# Antibody variants against a YdhR family protein

The target is a YdhR family protein from Actinomycetota. Its binding site combines a short helical stretch, the loop that follows it, and another loop near the N-terminus.

Target sequence: MRAVIVWWDLDDSGQTIASLREFLRDEAVDRFAKVPGLRLKVWISDERANRWGAVLLWESAEAAATPVPARAAELIGYPPAHKYTFDVEATTEGDYDIAQLARLGLAFTVPSD

Starting antibody Fv: VH: QVQLQESGPGLVKPSETLSLTCTVSGFPVSGYNLHWVRQAPGKGLEWLGVIFPGGRTKYNTPFTSRLTISVDTSKNQFSLKLSSVTAADTAVYYCARGNEDLEFHWGQGTLVTVSS VL: EIVLTQSPDFQSVTPKEKVTITCRASQSVDIYVHWYQQKPDQSPKLLIKHASTLESGIPSRFSGSGSGTDFTLTINSLEAEDAATYYCQQVRKFPLTFGQGTKLEIK

All structures and binding outcomes here are computed predictions, not laboratory measurements. H: and L: mark the antibody's heavy and light chains, each numbered sequentially, and unprefixed residues belong to the target. Each design is made from and compared with the working design, the best so far.

## Design 1: H:N33R and H:P53L

H:N33 in CDR-H1 hydrogen-bonds to the G77 backbone. H:P53 in CDR-H2 touches L75 and bonds to Q15 through its own backbone. How do larger side chains fare?

Result: Predicted binding is far weaker, and no reliable pose emerges. Either replacement may crowd a close approach to the target.

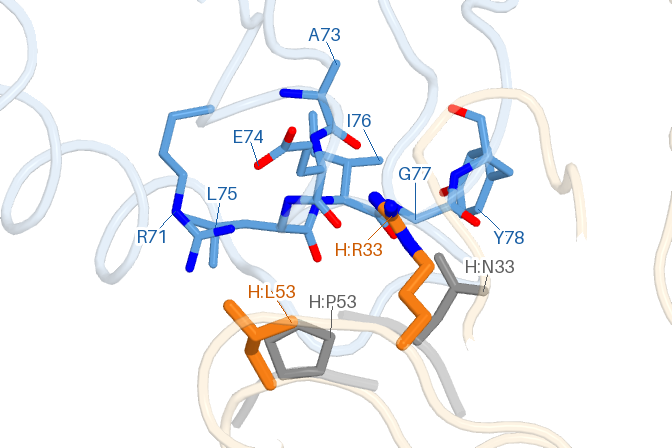
H:N33R and H:P53L overlaid on the earlier pose near L75 and G77, with old side chains gray, new ones orange and target residues blue. The close-ups each come from a single predicted structure, whose polar contacts are dashed; only those that persist from model to model count as bonds in the text.

## Design 2: H:G31D and L:Y32V

The backbone of H:G31 in CDR-H1 hydrogen-bonds to R71, while L:Y32 in CDR-L1 rests against P79. What do aspartate and valine do here?

Result: The design scores far below the start and cannot be placed with confidence. Losing an aromatic ring against proline may contribute.

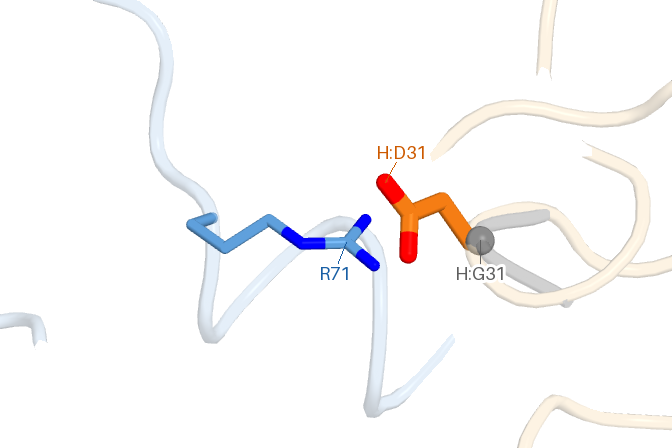
H:G31D overlaid on the earlier pose, beside R71.

## Design 3: H:D101L and L:V91E

H:D101 in CDR-H3 and L:V91 in CDR-L3 only graze P79. What if the first loses a charge and the second gains one?

Result: This is a large predicted loss, with an uncertain pose. The slight original contacts do not explain it.

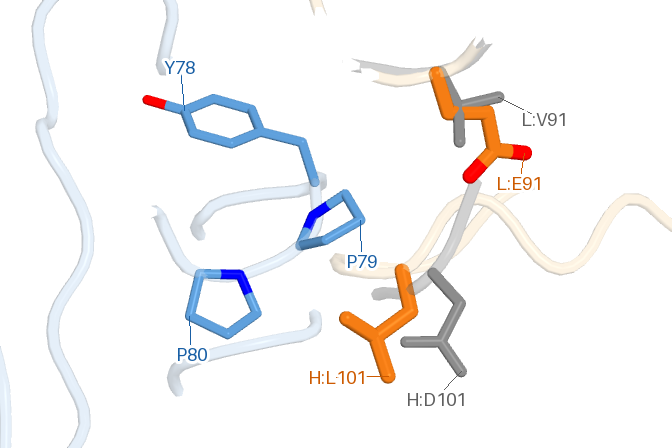
H:D101L and L:V91E overlaid on the earlier pose, near Y78, P79 and P80.

## Design 4: H:G31H and L:Y32V

Histidine replaces the glycine bonded to R71, and valine again replaces the tyrosine on P79. How does this pairing compare with the start?

Result: It is predicted to bind far worse, without a dependable pose. The shared L:Y32V is a suspect, but it is not tested alone.

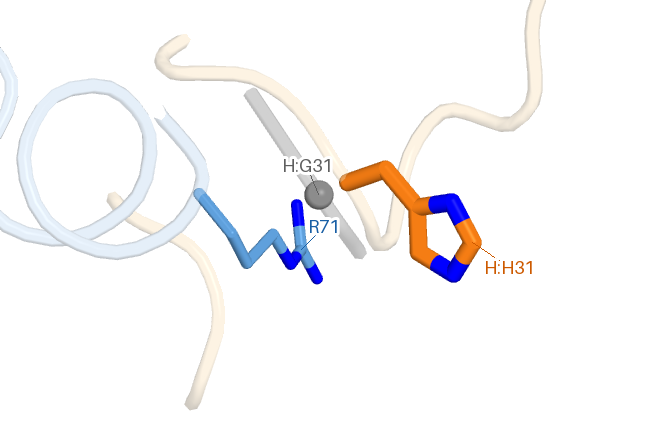
H:G31H beside R71.

## Design 5: H:R56Y

H:R56 in CDR-H2 lies against S13 and G14 and hydrogen-bonds to the S13 backbone. What happens with tyrosine?

Result: A much weaker binder is expected, and its placement is unclear. A broad, rigid ring may fit this loop less well than a flexible chain.

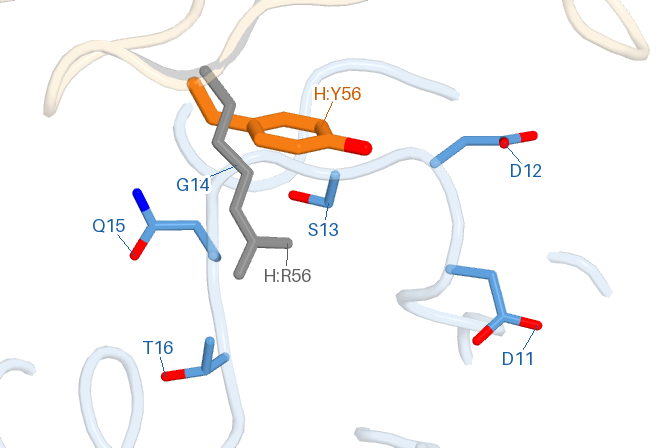
H:R56Y by the target loop from D11 to T16.

## Design 6: H:G31E and H:R56Y

Glutamate replaces the glycine bonded to R71, while tyrosine replaces the arginine on S13 and G14. What is the combined effect?

Result: Predicted binding is far weaker, with no trustworthy pose. H:R56Y alone causes a large loss, so the glutamate's effect is unknown.

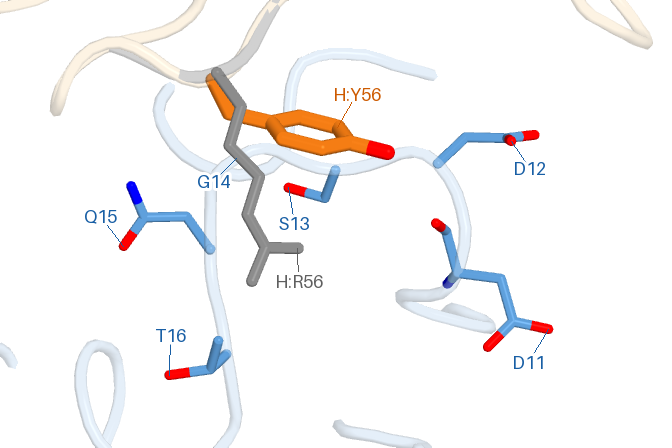
H:R56Y overlaid on the earlier pose, near S13 and G14.

## Design 7: H:L102I and L:R92K

H:L102 in CDR-H3 sits against Y78 and P79, and L:R92 in CDR-L3 brushes P80 and A81. How do two conservative replacements fare?

Result: The design scores far below the start, and its pose is unresolved. Isoleucine branches closer to the backbone and may spoil the fit, though the lysine could also matter.

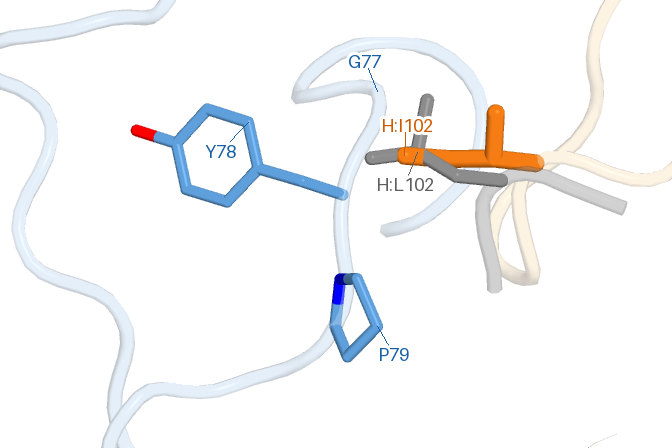
H:L102I with G77, Y78 and P79.

## Design 8: H:R56E

H:R56 contacts S13 and G14 and carries a positive charge. What does reversing that charge do?

Result: The design is predicted to bind better and becomes the working design. H:E56 touches G14 but loses the S13 bond, and the pose shifts. H:N33 now hydrogen-bonds to the backbones of E74 and L75, and H:Y32 meets E74. Contacts of H:F52 with G77, H:P53 with L75 and H:E100 with A73 fall away. The gain may come from this resettling more than from glutamate's own contact.

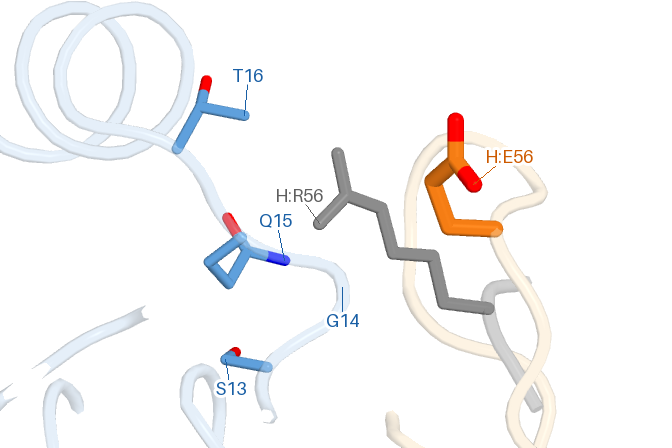
H:R56E near S13, G14 and Q15.

## Design 9: H:N99D

H:N99 in CDR-H3 makes only glancing contact with E74. What follows when its amide becomes an acid?

Result: A large predicted loss follows, with no convincing pose. Repulsion is plausible, since the new charge lies near E74 and next to the acidic H:E100 and H:D101.

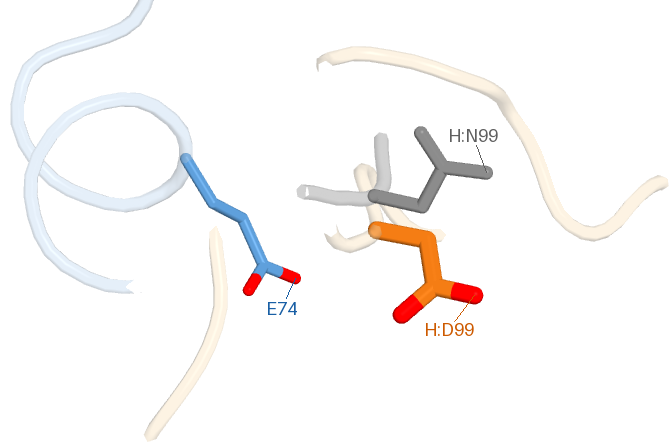
H:N99D beside E74.

## Design 10: H:P53Q and H:E100W

H:P53 now just skims Q15 and L75. H:E100 in CDR-H3 forms a salt bridge with the target's R31, hydrogen-bonds to the A70 backbone, and touches R71 and the like-charged E74. How do glutamine and tryptophan compare?

Result: The design is expected to be a far weaker binder, and its pose is doubtful. Tryptophan cannot keep the salt bridge, which may account for part of the loss.

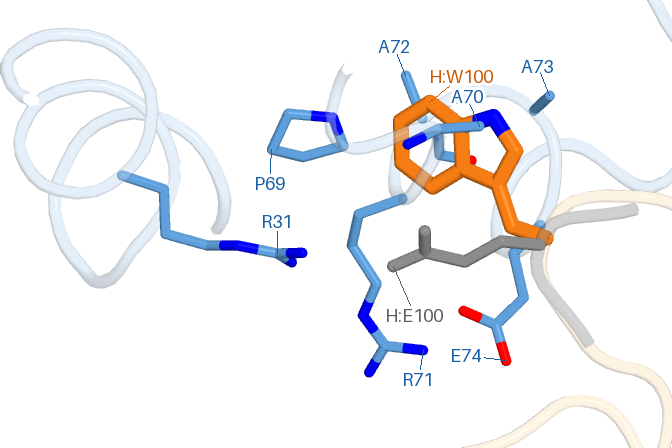
H:E100W overlaid on the earlier pose, among target residues R31, A70, R71 and E74.

## Design 11: H:E100D and H:L102G

H:E100 reaches the target's R31 and A70, while H:L102 covers G77, Y78 and P79. What does shortening both do?

Result: Predicted binding is much weaker, and no clear pose forms. Aspartate may fall short of R31, and glycine has no side chain to pack; the two effects cannot be separated.

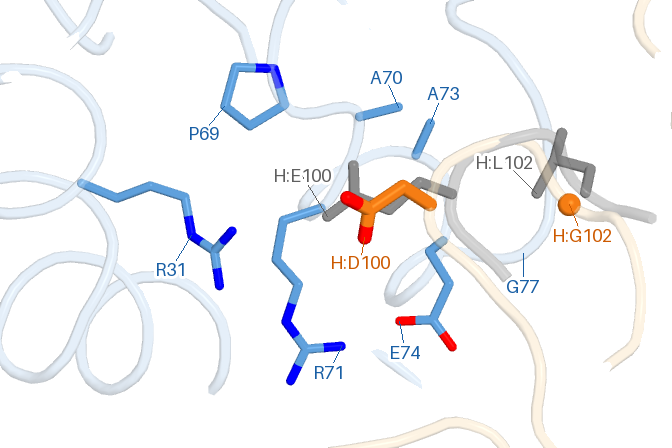
H:E100D and H:L102G with target residues R31, A70, E74 and G77.

## Design 12: H:N33L and L:F94Y

H:N33 bonds to the backbones of E74 and L75, and L:F94 in CDR-L3 leans on G77 and Y78. What if the first becomes nonpolar and the second gains a hydroxyl?

Result: This scores far below the working design. H:L33 touches L75 but makes neither hydrogen bond, and H:E100 loses contact with R71. L:Y94 keeps its packing and bonds to the G77 backbone, while L:R92 gains a bond to the P79 backbone. The lost asparagine bonds may outweigh these additions.

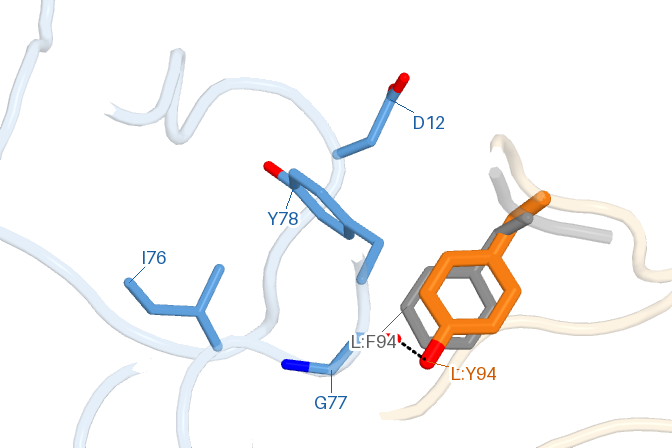
L:F94Y near D12, G77 and Y78.

## Design 13: H:E56K and H:N99V

H:E56 rests on G14, and H:N99 lightly touches E74. What comes of lysine and valine at these positions?

Result: The pair brings a predicted gain, and both replacements enter the working design. The two positions keep their contacts, while H:E100 stops packing against E74. Easing that like-charge encounter might help, but neither replacement can take sole credit. Position H:56 appears to accept either charge.

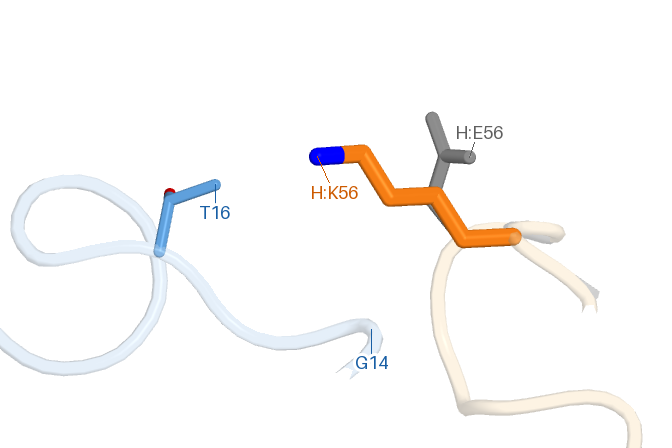
H:E56K beside G14 and T16.

## Design 14: H:G31R and H:P53A

H:G31 bonds to R71 through its backbone, and H:P53 has only faint contact with Q15 and L75. How do arginine and alanine fare?

Result: Predicted binding is stronger, and both replacements are carried forward. H:R31 keeps the backbone bond and adds a salt bridge to E27, despite lying near the positive R71. H:A53 makes a backbone hydrogen bond to Q15, while H:K58 loses its salt bridge with D12. Arginine's reach and the backbone NH freed by removing proline may both help.

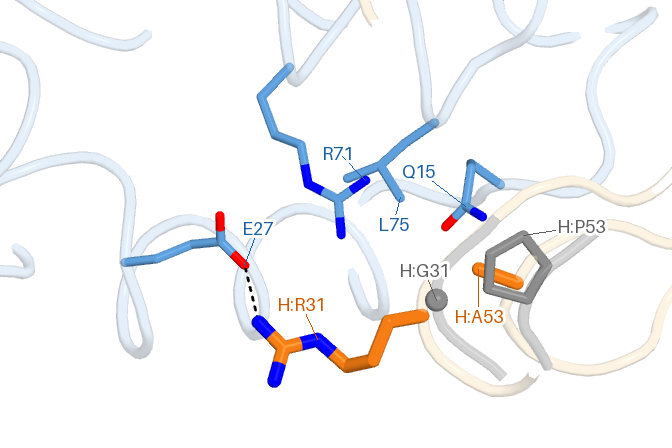
H:G31R and H:P53A with Q15, E27, R71 and L75.

## Design 15: H:F52K

H:F52 in CDR-H2 lies against S13 and G14. What happens when lysine takes its place?

Result: The design is predicted to bind far worse, with no reliable placement. A flexible, charged chain probably cannot reproduce the ring's flat packing surface.

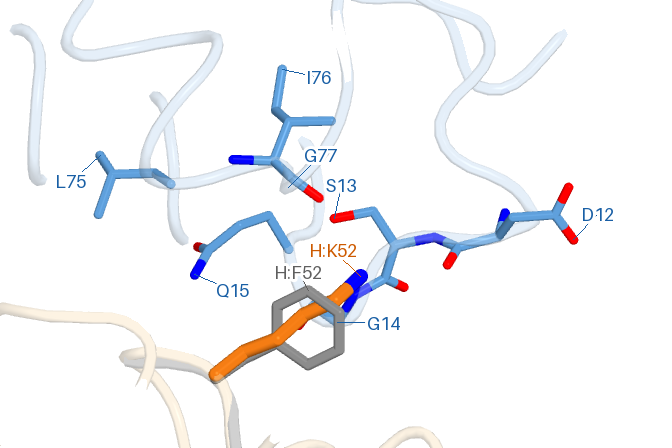
H:F52K overlaid on the earlier pose, near S13, G14 and G77.

## What the predictions favor

Design 14 is the best overall and scores far above the start. Relative to that start, it carries H:G31R, H:P53A, H:R56K and H:N99V.

Final sequence: VH: QVQLQESGPGLVKPSETLSLTCTVSGFPVSRYNLHWVRQAPGKGLEWLGVIFAGGKTKYNTPFTSRLTISVDTSKNQFSLKLSSVTAADTAVYYCARGVEDLEFHWGQGTLVTVSS VL: EIVLTQSPDFQSVTPKEKVTITCRASQSVDIYVHWYQQKPDQSPKLLIKHASTLESGIPSRFSGSGSGTDFTLTINSLEAEDAATYYCQQVRKFPLTFGQGTKLEIK

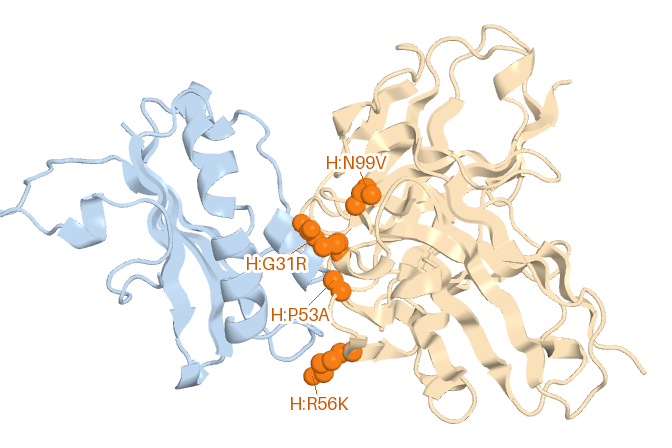
The final complex, with the target pale blue, the binder pale orange and side chains that differ from the start as orange spheres.

Around the helical stretch, the predictions favor well-placed polar groups. Asparagine at H:33 bonds to the E74 and L75 backbones, glutamate at H:100 reaches the target's R31, and arginine at H:31 pairs with E27.

On the loops, they favor hydrophobic and aromatic packing: H:L102, L:F94 and L:Y32 along G77 to P79, and H:F52 on S13 and G14. Nearby, the best design has a small alanine at H:53, a flexible charged residue at H:56 and a neutral valine at H:99.

The clearest things to avoid, each tested alone, are tyrosine at H:56, aspartate at H:99 and lysine at H:52. The preferences at other positions rest on paired replacements and modelled contacts, so they are less certain.